Designing a nanobody against AhpD

The target is alkyl hydroperoxide reductase AhpD from Rhodospirillum centenum.

Target sequence: MSIEALKARLPDYAKDLRLNLGSVLTTSSLKPGQVWGAAIAAAYAARNDDVTRAIVAEAAQHLDAAGLTAAKAAGAIMGMNNVYYRTVHLSGNADFKKIPARLRMNVIGNPGVEKVDFELWSLAASAVNGCGMCIEAHEREVMHKGMSTENIQDAVRIAAVIHAVATVLDAEAALSGQDGSTAVAA

Starting nanobody, numbered sequentially along its chain: EVQLVESGGGLVQPGGSLRLSCAASGFIFFYFAISWVRQAPGKGLEWIGRISMFDGTVYNPSLKSLVTISRDNSKNTLYLQMNSLRAEDTATYYCATDNDGYDDDEFAYWGQGTTVTVSS

Predicted structure:
């Protein structure tokens, strides 16, 4: 699955997303490896098979094996942490704040790439998953390591577009695979 | 890569107060609760308390009236305020991540410690 094949599957009502998918991956304040790592982490969070295949396949031209593994790990571990820490934040039960999480997350301390990159990719996944406290924490870390607000905005733009593309592709697949009289054609 | 660095120790008179700092780096600080632990000369480790990302604190009941733990997320720094210090508070003070070790052992990362001496 190529990025161009992915774009071709977006219906005309999603034309803006087709154009945005092209631009957020090619025109950025981020280095190419940073762009594609953020895209992988966001794709993991968005959980569409075709988006994931296309993004990881293209990212392999911009990241070495350690970078690919770390970007996948960022998406994977944020899939856990974004649920857990959003729950701790939103819960009215103050005891959640006192009890250890009992979840292993050693990859965050030792991701196998520059930590600023892993933190940026974790921010992208956290944006898709909507964990406000995780977003704030990752943002603080990358800014402390010298990234600008514009750099962070570009990672969030990647996350937003990938999530929206996944949304359209999932919905269109469900509608085309739906057996019955209520299907909405693209 | 994860580093915890304590500071602010030193000599203080009985009845005095002291604030220790723990500077954290490598993003584990946010996802893990961080504890203060002390070790008096010739004694074992004594857990003082911990703080979570929401400023929720838990203290050792025997030390609760003497200490306050706080944090400043803008500085990635944890603080231990100690008041009414006595000679028995002489110890090396560590910060450690209150990790939820899957099988038991909670502290995956430790600082090198800062020494507090309470003496006339």
């Amino acid at each position: 699955m190529s990025i161009e094949a992915l774009k071709a599957r977006l219906p005309d009502y999603a034309k803006d997303l087709r154009l945005n998918l092209g631009s957020v991956l090619t025109t950025s304040s981020l280095k190419p490896g940073q762009v594609w790592g953020a895209a992988i982490a966001a794709a993991y969070a968005a959980r569409n098979d075709d988006v994931t295949r296309a993004i990881v396949a293209e990212a392999a031209q911009h990241l070495d094996a350690a970078g690919l593994t770390a970007a996948k790990a960022a998406g994977a571990i944020m899939g856990m942490n974004n649920v857990y820490y959003r729950t701790v934040h939103l819960s009215g039960n103050a005891d959640f704040k006192k009890i250890p999480a009992r979840l292993r997350m050693n990859v965050i301390g030792n991701p196998g790439v520059e930590k600023v990159d892993f933190e940026l990719w974790s921010l992208a996944a956290s944006a898709v998953n909507g964990c406000g406290m995780c977003i704030e924490a990752h943002e603080r870390e990358v800014m402390h390591k010298g990234m600008s607000t514009e750099n962070i905005q570009d990672a969030v733009r990647i996350a937003a577009v990938i999530h929206a593309v996944a949304t359209v592709l999932d919905a269109e697949a469900a509608l085309s695979g739906q057996d019955g009289s209520t299907a909405v054609a693209a | 890569e994860v580093q915890l660095v304590e500071s602010g120790g030193g000599l203080v008179q009985p009845g005095g107060s002291l604030r220790l700092s723990c500077a954290a780096s490598g993003f584990i600080f946010f996802y893990f609760a961080i504890s203060w632990v002390r070790q008096a000369p010739g004694k074992g480790l004594e857990w003082i308390g911990r703080i979570s990302m929401f400023d929720g604190t838990v203290y050792n009941p025997s030390l609760k009236s003497l200490v306050t733990i706080s944090r400043d997320n803008s500085k990635n720094t944890l603080y231990l305020q100690m008041n009414s210090l006595r000679a028995e508070d002489t110890a090396t003070y560590y910060c450690a991540t209150d990790n939820d070790g899957y099988d038991d052992d909670e502290f995956a990362y430790w600082g090198q410690g800062t020494t507090v001496t309470v003496s006339s």

Every structure and binding outcome here is a computed prediction, with no measured affinity behind it.

1. What does Phe30Leu + Phe32Val + Asp100Trp + Tyr102Glu do for the binder? The combination is predicted to be neutral. It trims two aromatic side chains in CDR1 and shifts the placement of ring and charge in CDR3. Neither this candidate nor the starting design can be placed reliably on the target, so there are no contacts to interpret. The starting design stays.

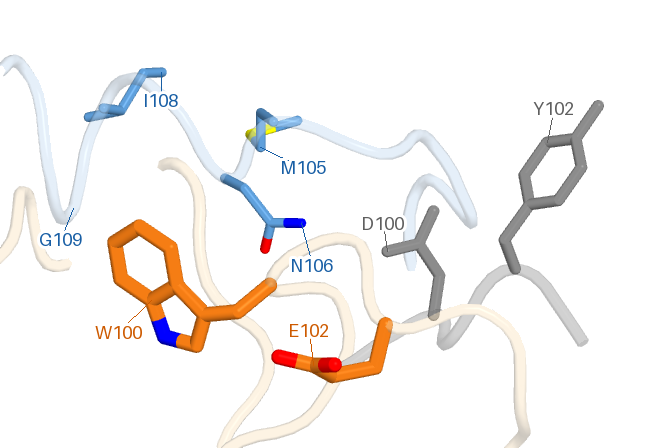
Asp100Trp and Tyr102Glu near target Met105, Asn106, Ile108 and Gly109, with the old binder laid onto the new pose, old side chains gray, new ones orange and target residues blue. Only one of the repeated predictions is pictured each time, with dashes for its possible hydrogen bonds; only those that persist from model to model count as bonds in the text.

2. How does Ile28Thr in CDR1 fare? It ranks better, and the binder now settles into a defined pose. Thr28 hydrogen-bonds to target Glu119 and rests against target Ala137 and His138. Threonine keeps isoleucine's branched shape but adds a hydroxyl, which probably suits the neighboring carboxylate better than hydrocarbon does. The change is carried forward.

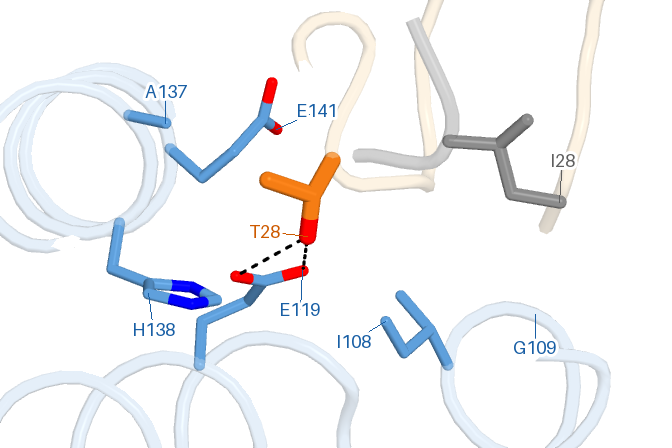
Ile28Thr with target Glu119, Ala137, His138 and Glu141.

3. What follows from Tyr31Phe + Asn99Phe + Asp100Asn + Ala108Glu? This candidate scores level with the best design so far. In CDR1, Phe31 gives up tyrosine's hydrogen bond to target His138 and its contacts with target Asn81 and Met105. In CDR3, previously unengaged position 99 pairs its backbone with target Met105, position 100 moves from target Pro100 and Arg102 to Arg104, and Glu108 grazes target Asn106. Gains and losses may cancel, and the set is not kept.

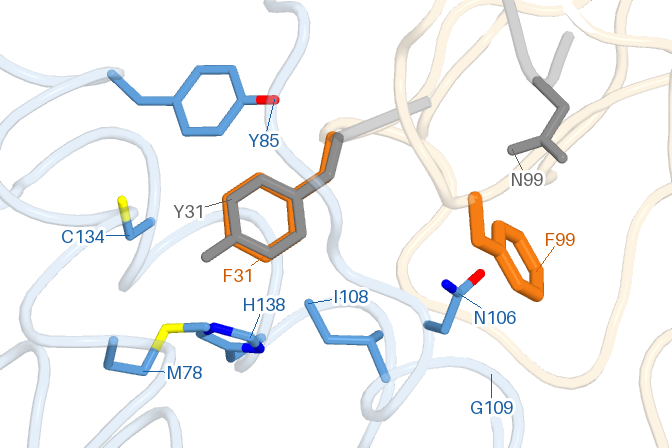
Tyr31Phe and Asn99Phe with target Tyr85, Asn106, Gly109 and His138.

4. What is the effect of Gly26Glu in CDR1? It is predicted to be deleterious. The backbone of binder Gly26 hydrogen-bonds to target Lys115. Glutamate might seem a natural partner for that lysine, yet the binder no longer has a reliable pose. Glycine stays.

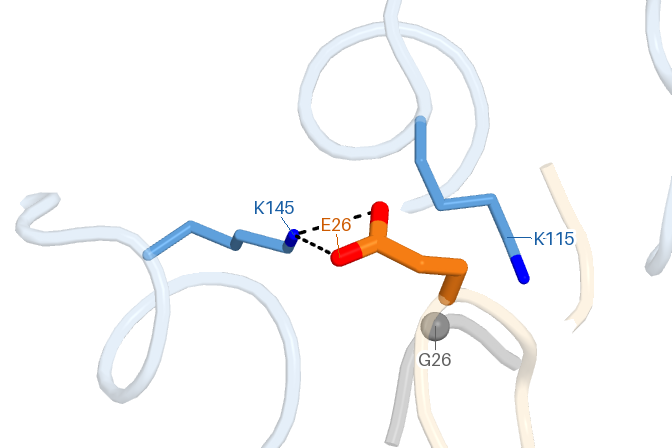
Gly26Glu with target Lys115 and Lys145.

5. And Gly26Trp? This also scores below the best design so far. Again the pose becomes uncertain, and with it the bond to target Lys115. Since an acidic and an aromatic side chain both fare poorly, the loop probably depends on glycine's small size or backbone freedom. Gly26 is retained.

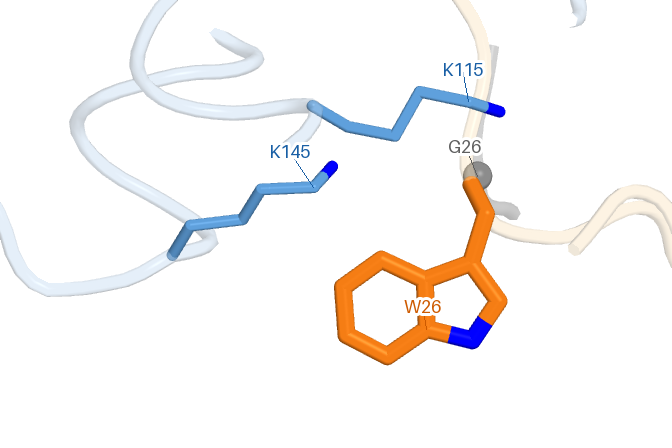
Gly26Trp with target Lys115 and Lys145.

6. How does Tyr102Phe in CDR3 compare? It ranks about the same. Binder Tyr102 lies against target Arg102 and Arg104 and hydrogen-bonds to the backbone of the former. Phenylalanine loses that bond but keeps both arginine contacts and adds one with target Leu103, suggesting that the ring matters more than its hydroxyl. Tyrosine stays.

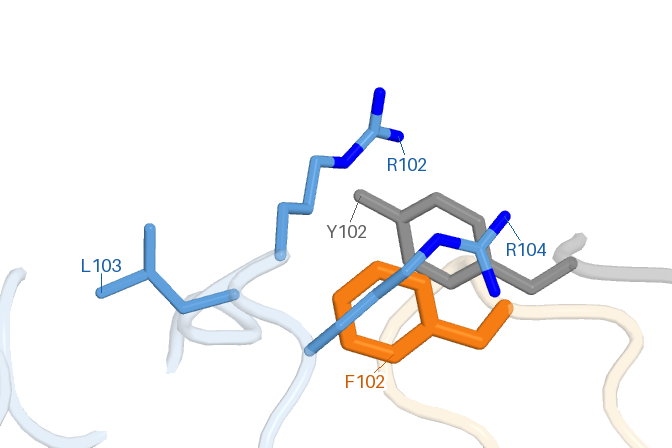
Tyr102Phe with target Arg102, Leu103 and Arg104.

7. What about Tyr102Glu? It is predicted to diminish binding and is dropped. Although a negative charge looks complementary to target Arg102 and Arg104, replacing the ring leaves no dependable pose. These arginines seem to favor a broad aromatic surface, which tyrosine and phenylalanine both supply.

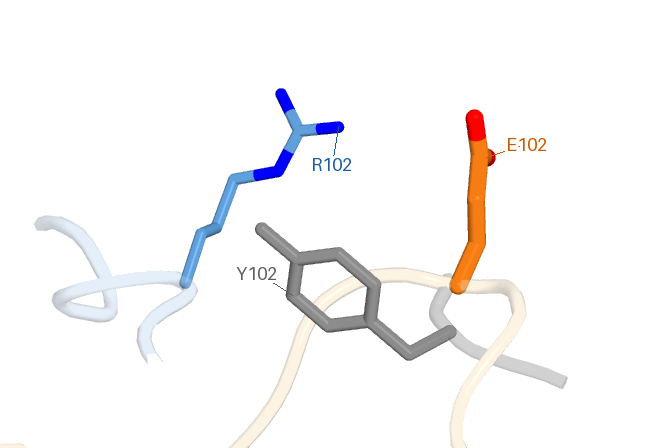
Tyr102Glu near target Arg102, with the old binder laid onto the new pose.

8. Where does Ala33Pro + Asn99Phe + Asp100Asn + Ala108Glu rank? It scores above the best design so far, and all four changes are kept. Unlike the asparagine it replaces, binder Phe99 engages the target, pairing backbones with Met105 and touching Asn106 and Gly109. Binder Asn100 trades contacts with target Pro100 and Arg102 for a hydrogen bond to Arg104. Binder Glu108 only brushes target Asn106, and Pro33 in CDR1, like alanine, makes no lasting contact. This candidate differs from the third in having both Pro33 and Tyr31, so no single change can take the credit.

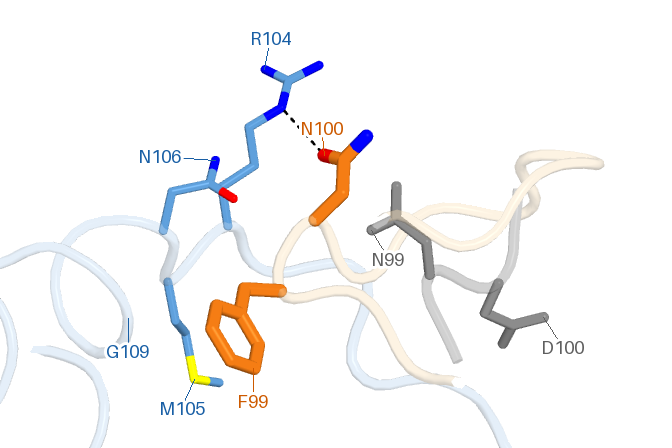
Asp100Asn and Asn99Phe near target Arg104, Met105, Asn106 and Gly109, with the old binder laid onto the new pose.

9. What comes of Tyr31Phe + Ser52Thr? The pair ranks worse and is set aside. In CDR2, Thr52 turns a glancing contact with target Lys97 into a hydrogen bond to its backbone, while binder Arg50 loses its bond to target Lys98. Binder Phe31 forfeits the hydrogen bond to target His138 and contact with target Asn81 and Met105. Either change could be responsible.

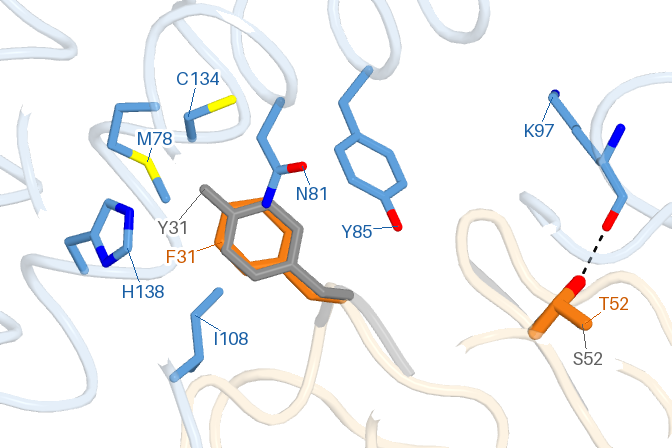
Tyr31Phe and Ser52Thr with target Asn81, Tyr85, Lys97 and His138.

10. What does Tyr31Phe do alone? It is predicted to be deleterious. The ring still meets target Tyr85, Cys134 and His138 and now reaches Ala137, but it loses the His138 hydrogen bond and its contacts with target Met78, Asn81, Met105 and Ile108. In this design the hydroxyl appears to help seat the ring among those residues. Tyr31 stays.

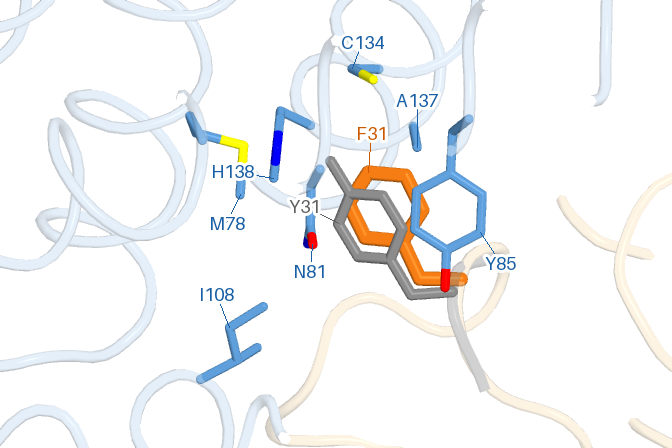
Tyr31Phe with target Met78, Asn81, Tyr85, Ala137 and His138.

11. How does Gly101Arg in CDR3 turn out? It scores below the best design so far and is discarded. Binder Gly101 pairs its backbone with target Arg102, whereas arginine finds no stable partner. A plausible reason is that its positive charge is unwelcome beside a target loop already carrying Arg102 and Arg104.

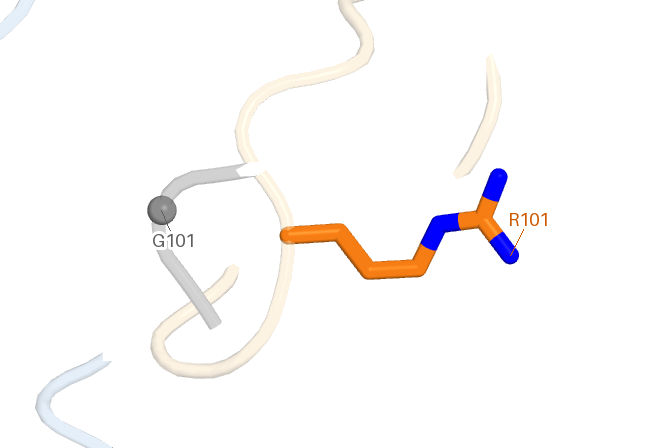
Gly101Arg, with the old binder laid onto the new pose and no target residue close enough to draw.

12. And Gly101Gln? This change is predicted to boost binding and is carried forward. Glutamine preserves the backbone pairing with target Arg102 and adds a hydrogen bond to the backbone of target Ala101, although binder Tyr31 loses touch with target Met105. The position thus has room for a side chain, and an uncharged amide probably suits the exposed backbone of this basic loop.

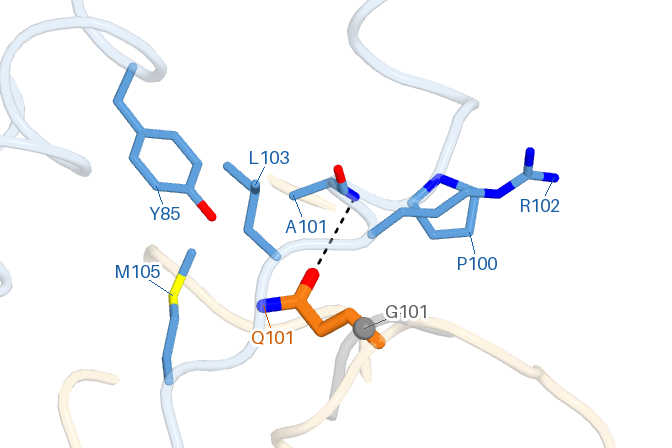
Gly101Gln with target Pro100, Ala101, Arg102 and Leu103.

13. With Gln101 in place, how does Tyr31Phe + Ser52Thr fare? It again ranks worse. Binder Thr52 bonds to the backbone of target Lys97, but Phe31 loses the hydrogen bond to target His138 and contact with target Met78, Asn81 and Ile108. The resemblance to the tenth candidate points toward Phe31 as a cause, though this pair does not isolate it. Neither change is kept.

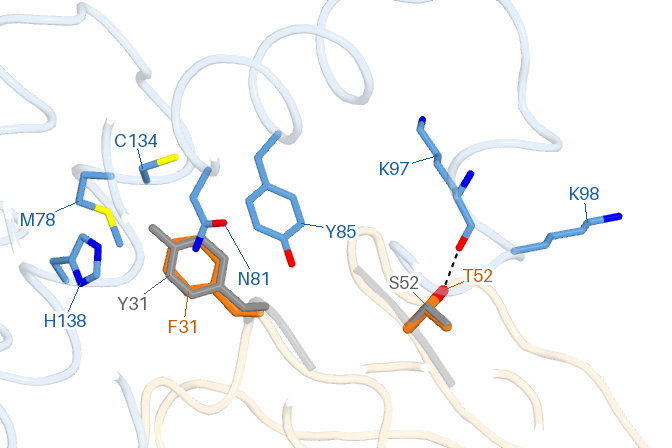
Tyr31Phe and Ser52Thr with target Tyr85, Lys97, Lys98 and His138.

14. What is the result of Met53Ser + Gln101Gly? The pair is predicted to be beneficial and is adopted. In CDR2, Ser53 keeps methionine's contact with target Tyr85 but no longer reaches target Val88. Binder Gly101 gives up the bond to target Ala101, and binder Tyr31 regains target Met105. This candidate is simply the eighth with Met53Ser added, so its advantage over that design belongs to serine. The contacts do not explain why the smaller residue helps.

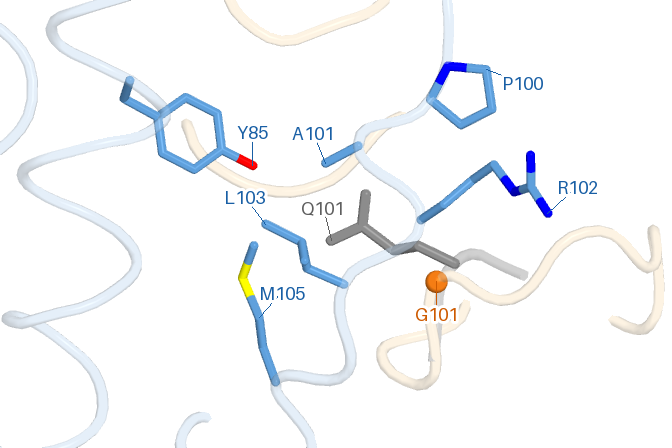
Gln101Gly with target Tyr85, Ala101, Arg102 and Met105.

15. What does Tyr31Phe do alongside Ser53? Here it is predicted to be neutral. The hydrogen bond to target His138 and the contact with target Met105 disappear, but the ring stays against target Met78, Asn81 and Ile108, unlike in the tenth candidate. The value of the hydroxyl seems to depend on the surrounding binder residues. With nothing gained, Tyr31 remains.

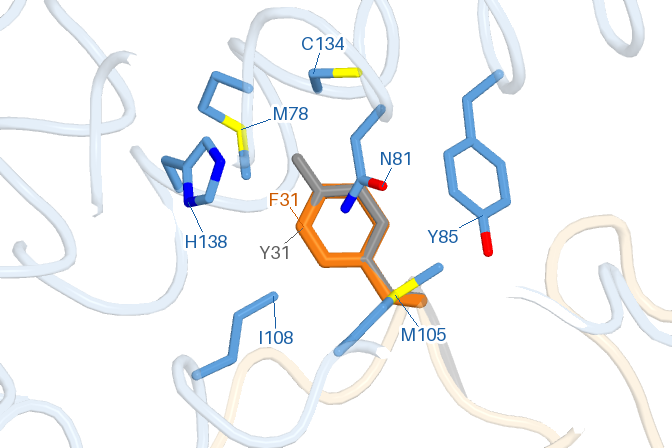
Tyr31Phe with target Met78, Asn81, Met105, Ile108 and His138.

16. How does Gly101Gln compare alongside Ser53? It scores above the best design so far and is kept. Binder Gln101 again hydrogen-bonds to the backbone of target Ala101, this time without the backbone pairing to target Arg102. A gain in both settings suggests that the amide's bond is the useful feature, and that losing the pairing is not enough to explain arginine's earlier result.

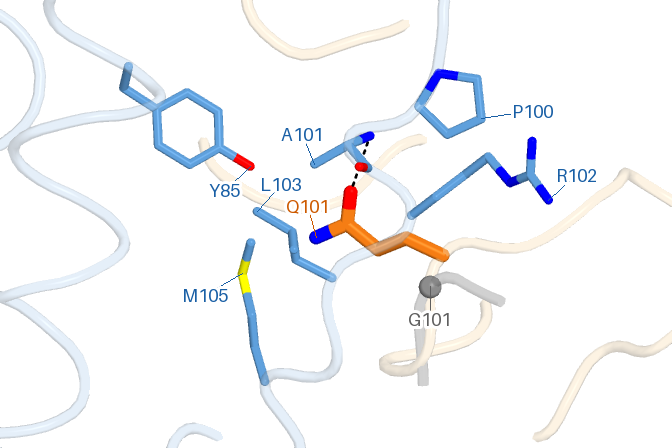
Gly101Gln with target Tyr85, Pro100, Ala101 and Arg102.

17. What happens with Ser52Thr alone? The ranking is essentially unchanged. Binder Ser52 now hydrogen-bonds to the backbone of target Lys98, while threonine bonds to that of Lys97 and leans on Lys98. Binder Asp103 gains a salt bridge to target Arg102, but binder Gly56 loses its bond to target Lys97 and binder Val58 its contact with target Lys98. This looks like an even trade, and serine stays.

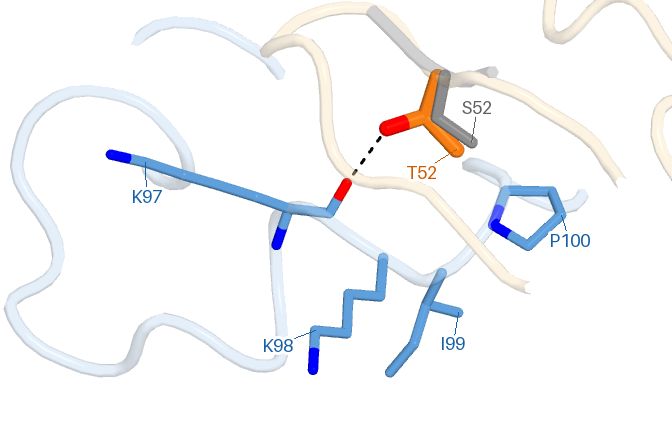
Ser52Thr with target Lys97, Lys98, Ile99 and Pro100.

18. Where does Tyr31Phe + Phe99Leu land? It scores on a par with the best design so far and is not adopted. Binder Leu99 keeps the backbone pairing with target Met105 and the contact with Asn106, losing only Gly109, so a ring may be unnecessary there. Binder Phe31 loses the hydrogen bond to target His138 and contact with target Asn81 and Met105, but holds on to Met78 and Ile108. A new bond from binder Gln101 to target Tyr85 may compensate.

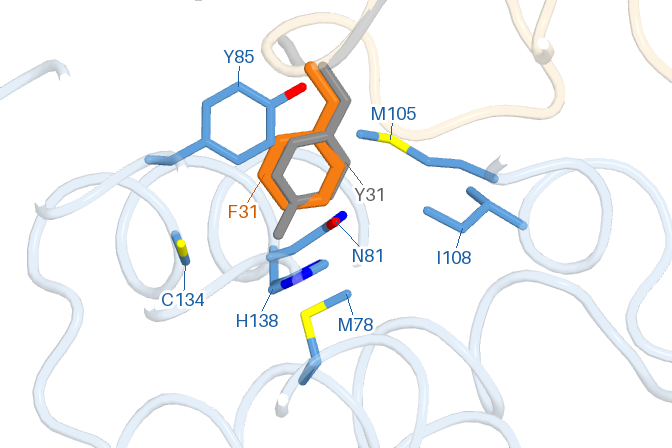
Tyr31Phe with target Met78, Tyr85, Ile108, Cys134 and His138.

The best design overall is the sixteenth candidate, which carries Ile28Thr + Ala33Pro + Met53Ser + Asn99Phe + Asp100Asn + Gly101Gln + Ala108Glu. It ranks far better than the start, and its interface is predicted with confidence.

Final sequence: EVQLVESGGGLVQPGGSLRLSCAASGFTFFYFPISWVRQAPGKGLEWIGRISSFDGTVYNPSLKSLVTISRDNSKNTLYLQMNSLRAEDTATYYCATDFNQYDDDEFEYWGQGTTVTVSS

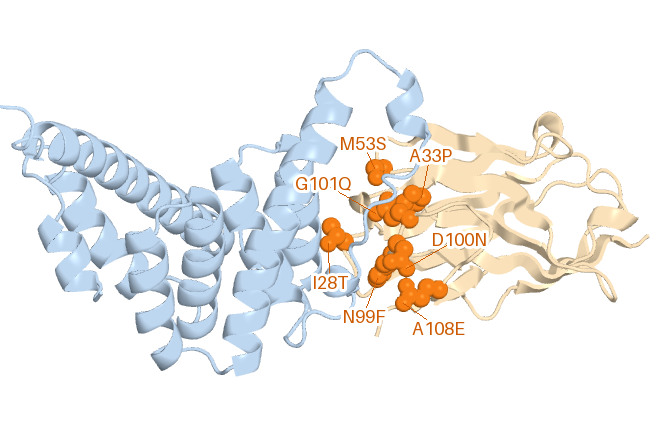
The whole final complex, with the target pale blue, the binder pale orange and side chains that differ from the start as orange spheres.

What does this target want from a binder? Against its helices, the predictions favor a CDR1 with threonine at 28 to hydrogen-bond to target Glu119, and tyrosine at 31 to nestle among target Met78, Tyr85, Ile108 and Cys134 while bonding to His138. Binder Phe30 and Phe32 extend that hydrophobic patch. In CDR2 they favor small hydroxyl-bearing residues, serine at 53 and serine or threonine at 52, beside binder Phe54, which covers target Val88, His89 and Met133.

Along the target loop from Ala101 to Asn106, the predictions favor a CDR3 with glutamine at 101 to reach the target backbone and an aromatic ring at 102 to lie against the arginines. A hydrophobic residue at 99 and asparagine at 100 also fit, though their benefit appears only as part of a group. The changes to avoid are glutamate or tryptophan at 26, arginine at 101 and glutamate at 102, while phenylalanine at 31 is at best neutral. At the positions tested singly, the predictions reward fitting shapes and uncharged hydrogen-bonding groups over an added opposite charge.